# Pairing a minibinder with a charged strand of a phospholipase B-like protein

A polar protein surface is hard to bind, because its charged side chains and exposed backbone are already well served by water. A binder has to replace that water with matching partners while covering whatever nonpolar surface is available. Here a 63-residue minibinder faces such a site, made of strand, helix and loop, on a phospholipase B-like protein from Prymnesiophyceae, possibly a single domain of it.

Target sequence: MGGGIGGMFWRFLVAADEQVDRFIVRDSDSRLNSRERLAVEEWIQSGTLVHSLRDHPNHDRPLNGGMWGGRKGAVPDMATLIRKSTDKEKYGGDLDFLNEQIWTRRAVKASQMAHDAYSCNKYPNSRPFPTRRPSDYQHVGQVFFGDGRPRMPDITDFLITTKAPPECRGQPTWENG

Starting binder: EDVLVKVYVFPDNRVVIALKGNSKRIVFVNVDVDKNGDEPKVTVTVDDVDPDITVRIEVEIID

Nothing here is measured in a laboratory: the structures and the effects of all changes are computed predictions.

In the starting design, binder residues 13 to 19 pair through backbone hydrogen bonds with target residues 21 to 28. The binder's Arg14 reaches two target aspartates, while its Ile26 and Phe28 rest on a target helix. Each mutant is made from, and compared with, the best design so far, called the working design.

## The paired strand and its flanking loops

N13G+R14Q+S23P is predicted to destabilize the complex greatly. The binder's Arg14 forms salt bridges with target Asp27 and Asp94 and lies against Val25, Gly65 and Gly66, whereas the shorter, neutral Gln14 reaches only target Arg11. Binder Gly13 keeps its backbone bonds, and Pro23 loses one to target Arg22. The missing arginine is a likely cause, though it is not isolated.

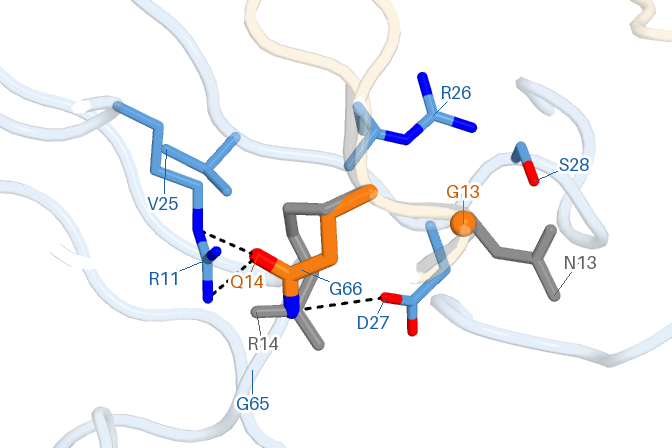
R14Q and N13G near target Arg11, Asp27 and Ser28, with old side chains gray, new ones orange and target residues blue. Dashes in these pictures mark polar contacts in a single prediction; the text follows the consensus of the predictions, so the two can differ.

N13G+L19Q is expected to help, and becomes the working design. Binder Gln19 preserves the backbone pairing with target Asp21 and Arg22 and hydrogen-bonds to Arg22, which leucine only touches. An amide plausibly suits this charged neighbor better, but Gly13, still bonded to target Ser28, may share the credit.

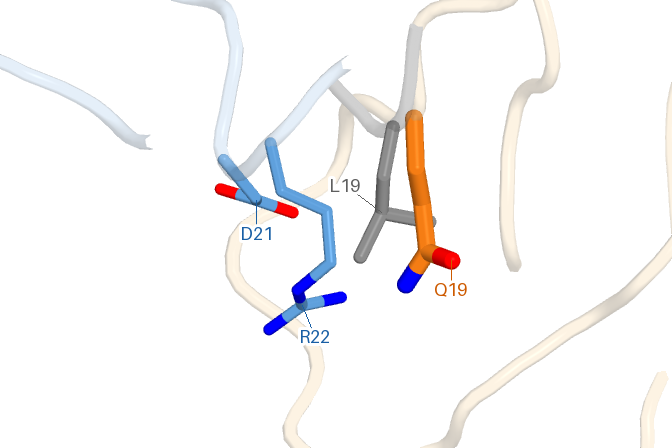
L19Q beside target Asp21 and Arg22.

With D12E+A18Y+K20R, the prediction is of a strongly destabilized complex, and no reliable binding arrangement emerges. In the working design, binder Asp12 pairs with target Arg11, Ala18 sits against Val20, and Lys20 pairs with Asp17. Both charges are conserved, so crowding by tyrosine is a reasonable guess, without contacts to check it against.

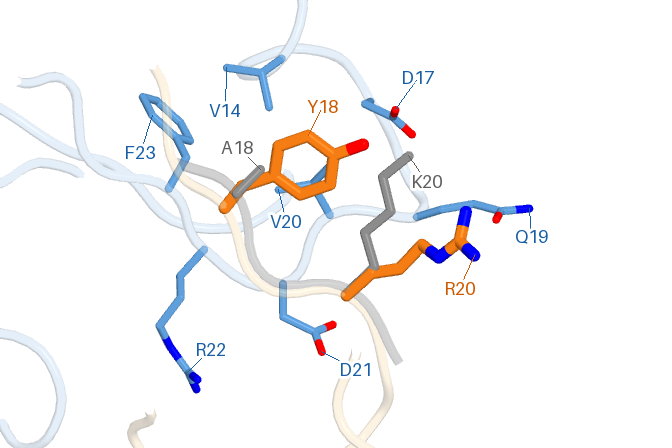
K20R and A18Y near target Asp17, Gln19 and Val20.

Q19E+S23P+V46P is predicted to leave stability about the same, and is not kept. Binder Glu19 turns the hydrogen bond with target Arg22 into a salt bridge, Pro23 shifts a backbone bond from target Asp21 to Arg22, and position 46 makes no lasting contact. The new charge pair brings no evident gain, perhaps because water competes for it.

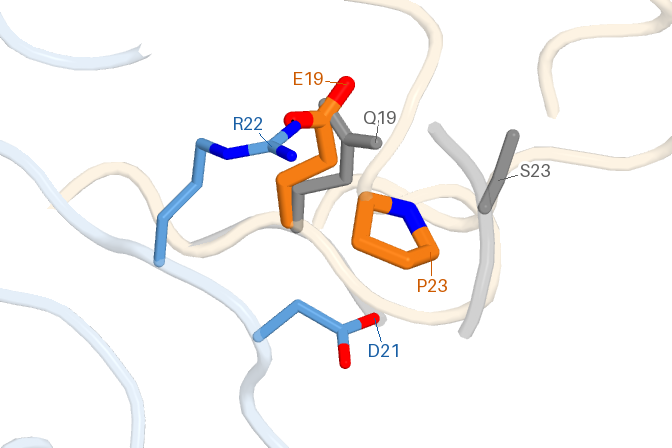
Q19E and S23P beside target Asp21 and Arg22.

## Side chains along the strand

I17T+V33I+E60L is expected to hurt badly. Binder Thr17 keeps the backbone pairing with target Ile24 but loses isoleucine's packing against it, and binder Arg14 loses contact with target Val25 and Gly65. On the binder, Ile33 still touches target Ser28, while Leu60 gives up a marginal contact with Trp10. A smaller, more polar residue at 17 may leave a nonpolar patch poorly covered.

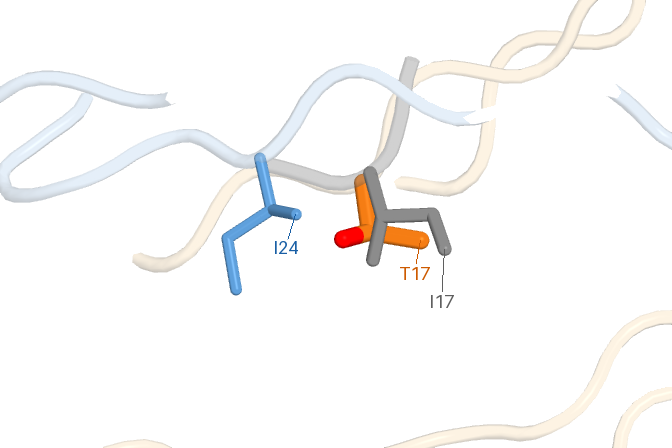
I17T opposite target Ile24.

A large destabilization is predicted for F10L+I17V+K20R. All three binder positions keep their target partners: Trp10 and Arg11 for Leu10, Ile24 for Val17, and Asp17, Gln19 and Val20 for Arg20. A few hydrogen bonds disappear elsewhere while other contacts form, so the contacts do not explain the size of the loss.

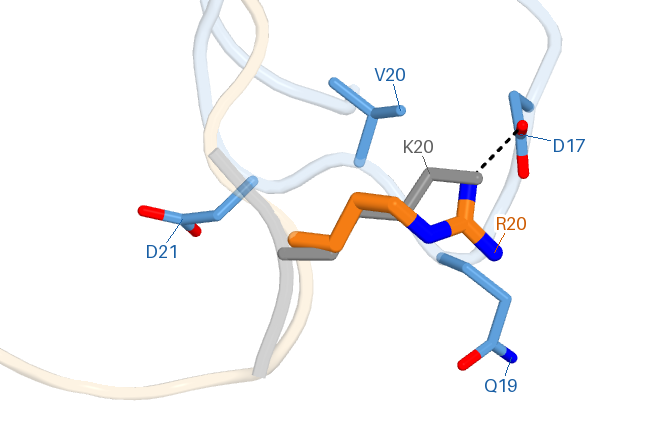
K20R near target Asp17, Gln19 and Val20.

G13E+R14H+F28H is expected to hurt. Binder His14 hydrogen-bonds to target Arg11 and Asp27 but makes neither of arginine's salt bridges. Binder Glu13 pairs with target Arg11 as Asp12 lets go of it. At binder position 28, histidine gains a hydrogen bond to target Glu41 but loses phenylalanine's packing on Leu32 and Val40. The new polar contacts apparently do not repay these losses.

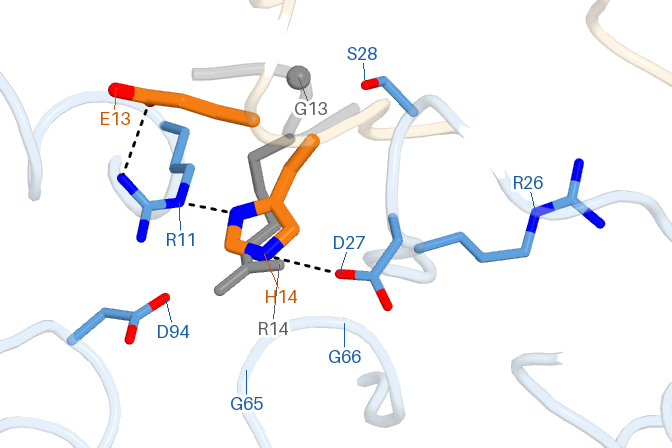
R14H and G13E near target Arg11, Asp27 and Asp94.

V16I+K20L+S23P is predicted to stabilize the complex, and all three changes are carried forward. Binder Ile16 meets the same target residues as valine, Arg11, Val14 and Val25, and its extra carbon may fill that space better. Binder Leu20 stays against target Gln19 and Val20 while giving up the salt bridge to Asp17, and Pro23 rests on target Asp21 and bonds through the backbone to Arg22. No single change can be credited, but that salt bridge appears dispensable.

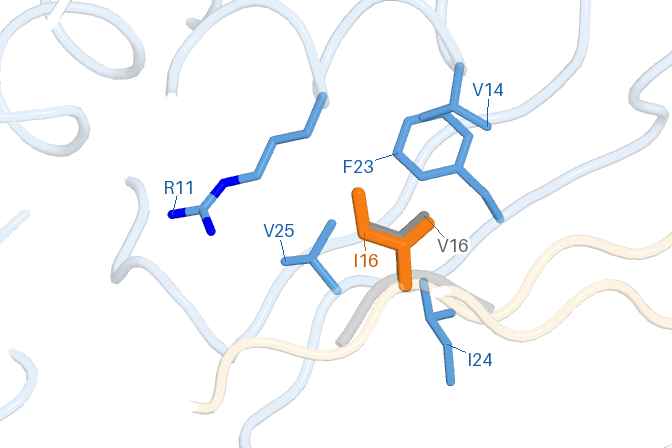
V16I among target Arg11, Val14 and Val25.

## The helix face and the neighboring loop

I26Y+N30Q+I62F is expected to help, giving a new working design. Where binder Ile26 touches only target Ile44, tyrosine also reaches Arg22 and Glu41, spanning strand and helix. Binder Gln30 lies against target Arg31 and hydrogen-bonds to the backbone of Leu32, while Phe62 makes no steady contact. Broader coverage probably contributes, and the gain comes even though binder Gln19 loses its side-chain contacts with target Arg22.

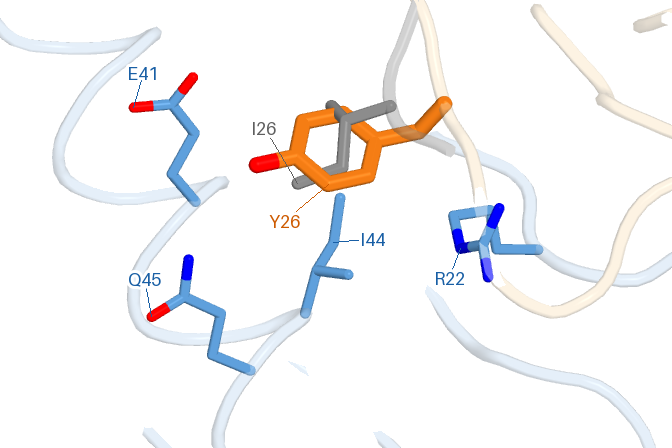
I26Y among target Arg22, Glu41 and Ile44.

For N22H+F28V, the prediction is a destabilized complex. Binder His22 keeps the backbone bond to target Asp21, but Val28 touches only target Arg37, where phenylalanine also covers Leu32, Val40 and Glu41. Together with the earlier histidine at 28, this suggests that the patch needs a large nonpolar side chain.

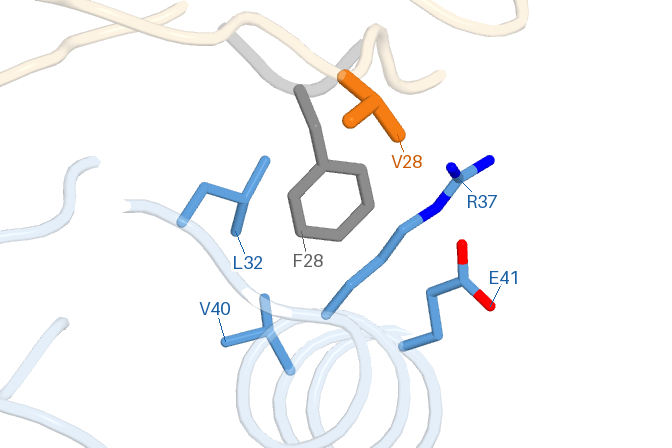
F28V facing target Leu32, Arg37, Val40 and Glu41.

Q19R+N22K+V33K is expected to hurt severely, and the binder finds no dependable placement. The replaced residues contact target Asp21, Arg22 and Ser28. Three added positive charges may be repelled by this arginine-rich site, particularly at binder position 19 beside target Arg22, though no contacts confirm it.

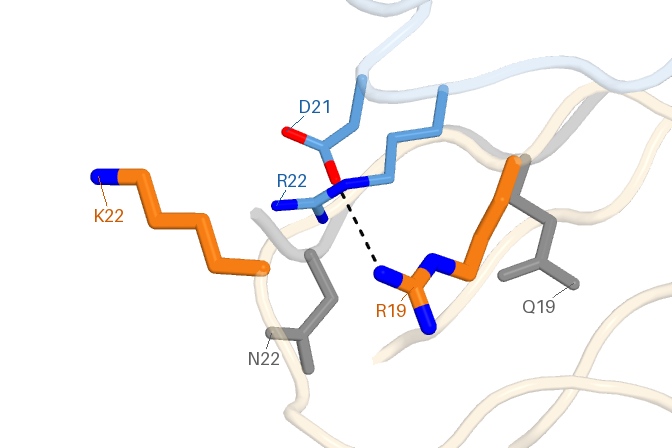
Q19R and N22K near target Asp21 and Arg22.

## The ends and middle of the paired strand

P11I+R14E+V15T is predicted to destabilize the complex. Binder Glu14 gains a salt bridge with target Arg11 but puts a negative charge near Asp27 and Asp94. Binder Thr15 adds hydrogen bonds to target Ser28, and Ile11 loses proline's contact with Met8. These new polar bonds may cushion the charge reversal, which would explain why the loss is not larger.

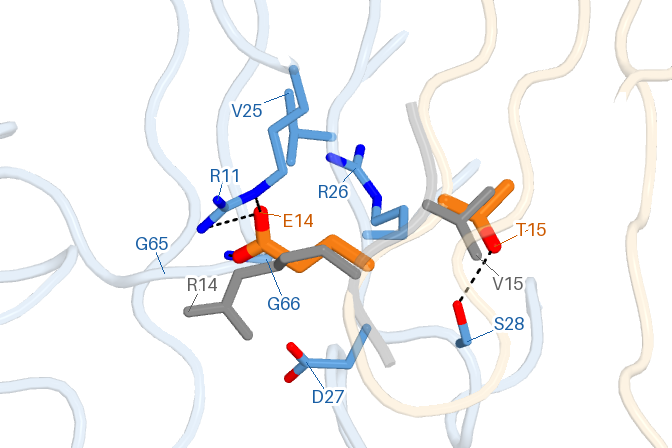
R14E and V15T near target Arg11, Asp27 and Ser28.

N22R+V29Q is expected to hurt substantially. Binder Arg22 only grazes target Asp21, losing asparagine's backbone bond and forming no salt bridge, while position 29 remains marginal to target Leu32. Binder Pro23, Arg25 and Tyr26 also lose contacts, which suggests that the loop is displaced.

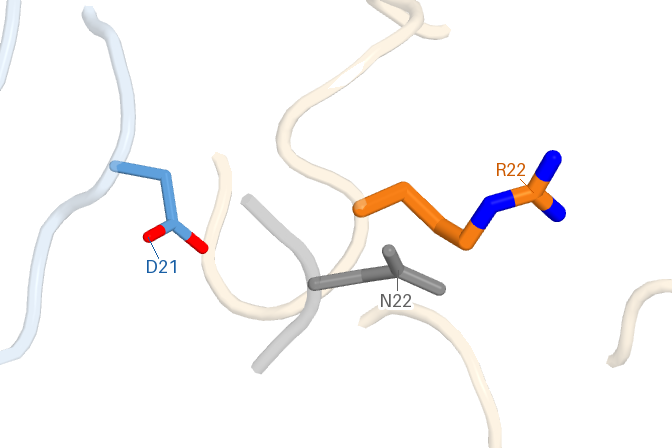
N22R near target Asp21.

The complex is predicted to be far less stable with F10M+I17Q+Q30N. Binder Met10 loses contact with target Met8, and Asn30 with Arg31. Binder Gln17 still touches target Ile24, so these modest losses explain the result only in part. Threonine, valine and glutamine at 17 all occur in much weaker predicted complexes, hinting that isoleucine's particular shape matters.

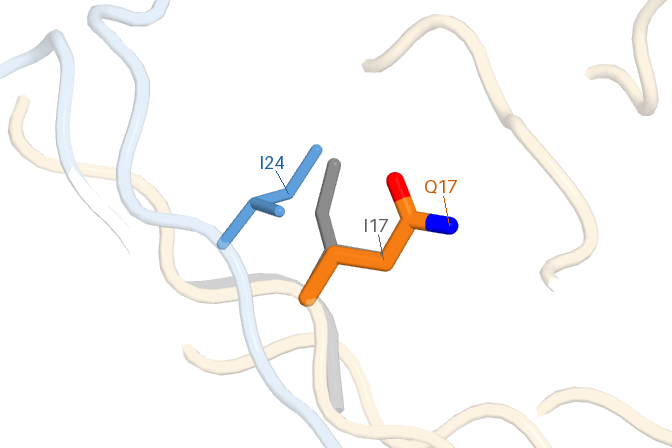
I17Q opposite target Ile24.

R14Y+V15F+Y26N is predicted to destabilize the complex sharply. Binder Tyr14 hydrogen-bonds to target Asp94 but replaces neither salt bridge, although Phe15 gains packing. Binder Asn26 touches only target Ile44, and Phe28 loses its contacts with Leu32 and Val40. Weakening the charged anchor and the helix contact together probably outweighs the added packing.

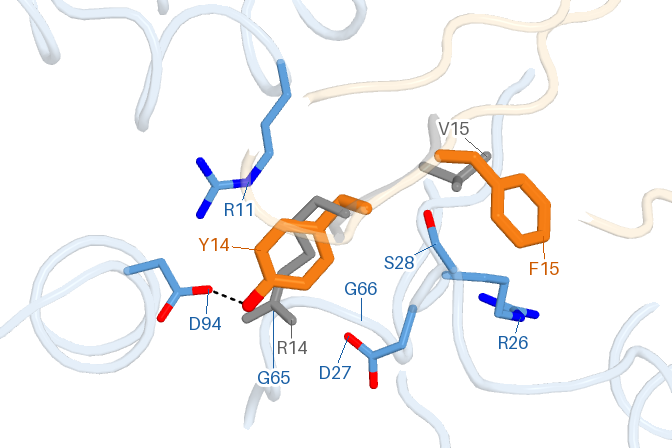
R14Y and V15F near target Arg26, Asp27, Ser28 and Asp94.

## The region around target Arg11

F10E+I16W+P23K is expected to hurt greatly, with no credible bound structure. Binder Phe10 normally covers target Met8 and Arg11, Ile16 fits among Arg11, Val14 and Val25, and Pro23 rests on Asp21. Tryptophan may be too large at 16 and glutamate too polar at 10, but neither idea can be checked.

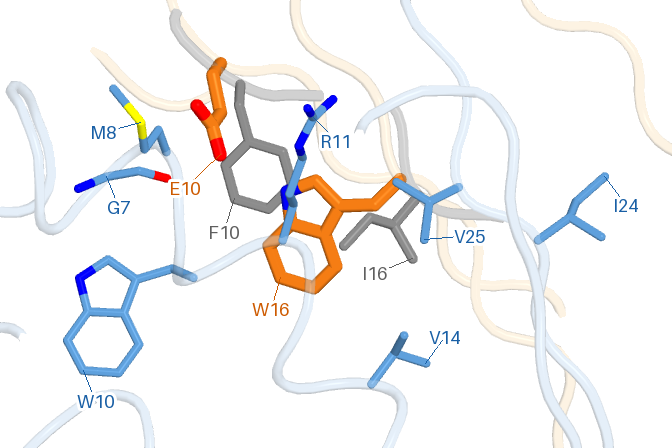
I16W and F10E near target Met8, Arg11, Val14 and Val25.

A destabilized complex is predicted for F10L+K24R. Binder Leu10 keeps target Arg11 and exchanges Met8 for Trp10, while Arg24 loses lysine's faint contact with target Arg22. Since position 24 contributes so little contact, the lost aromatic ring is the likelier cause, consistent with the other mutants at 10.

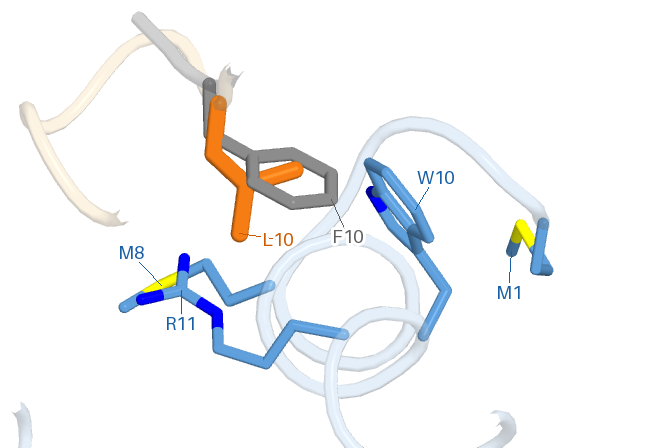
F10L near target Met8, Trp10 and Arg11.

G13L+R14H+N22K is expected to hurt heavily and yields no trustworthy placement. It alters binder residues bonded to target Ser28 and Asp21, along with the arginine that bridges Asp27 and Asp94. Disturbing both ends of the paired strand may be responsible, but the changes cannot be separated.

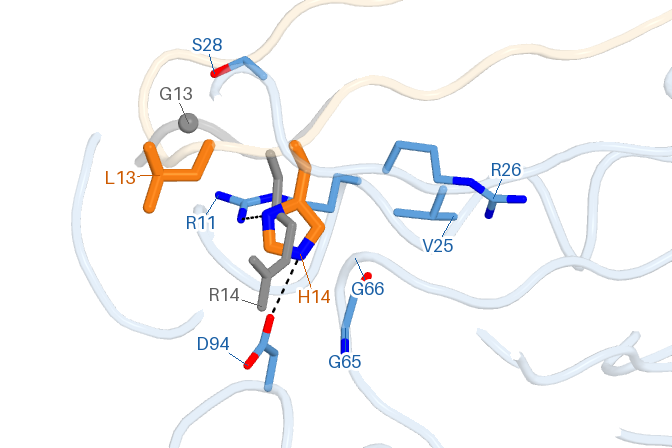
R14H and G13L near target Arg11, Ser28 and Asp94.

## The whole interface

The best design carries N13G+V16I+L19Q+K20L+S23P+I26Y+N30Q+I62F. Its interface is modelled with confidence, and its complex is predicted to be far more stable than the starting one.

Final binder: EDVLVKVYVFPDGRVIIAQLGNPKRYVFVQVDVDKNGDEPKVTVTVDDVDPDITVRIEVEIFD

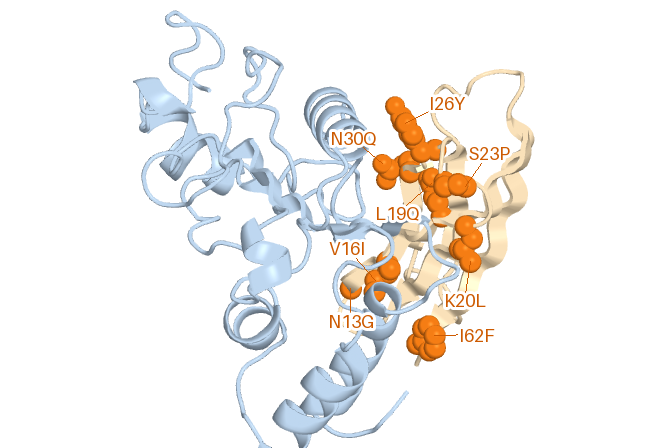
The final complex, with the target pale blue, the binder pale orange and side chains that differ from the start shown as orange spheres.

The predictions favor a binder strand paired with the target backbone from Asp21 to Ser28, with arginine at binder position 14 to engage target Asp27 and Asp94. They favor isoleucine at 16 against target Val14 and Val25, and at 17 against Ile24. Aromatic rings suit three binder positions: Phe10 over target Met8 and Arg11, Tyr26 between Arg22 and Ile44, and Phe28 over Leu32 and Val40. Glutamine at 19 and 30, leucine at 20 and proline at 23 accompany predicted gains.

The predictions disfavor replacing binder Arg14, Ile17 or Asn22, shrinking the aromatic residues, putting bulky rings at 16 or 18, and adding positive charge at 19 or 22. Because every mutant combines changes, these preferences are inferences, and they are firmest where several substitutions agree, as at positions 10, 14, 17 and 22.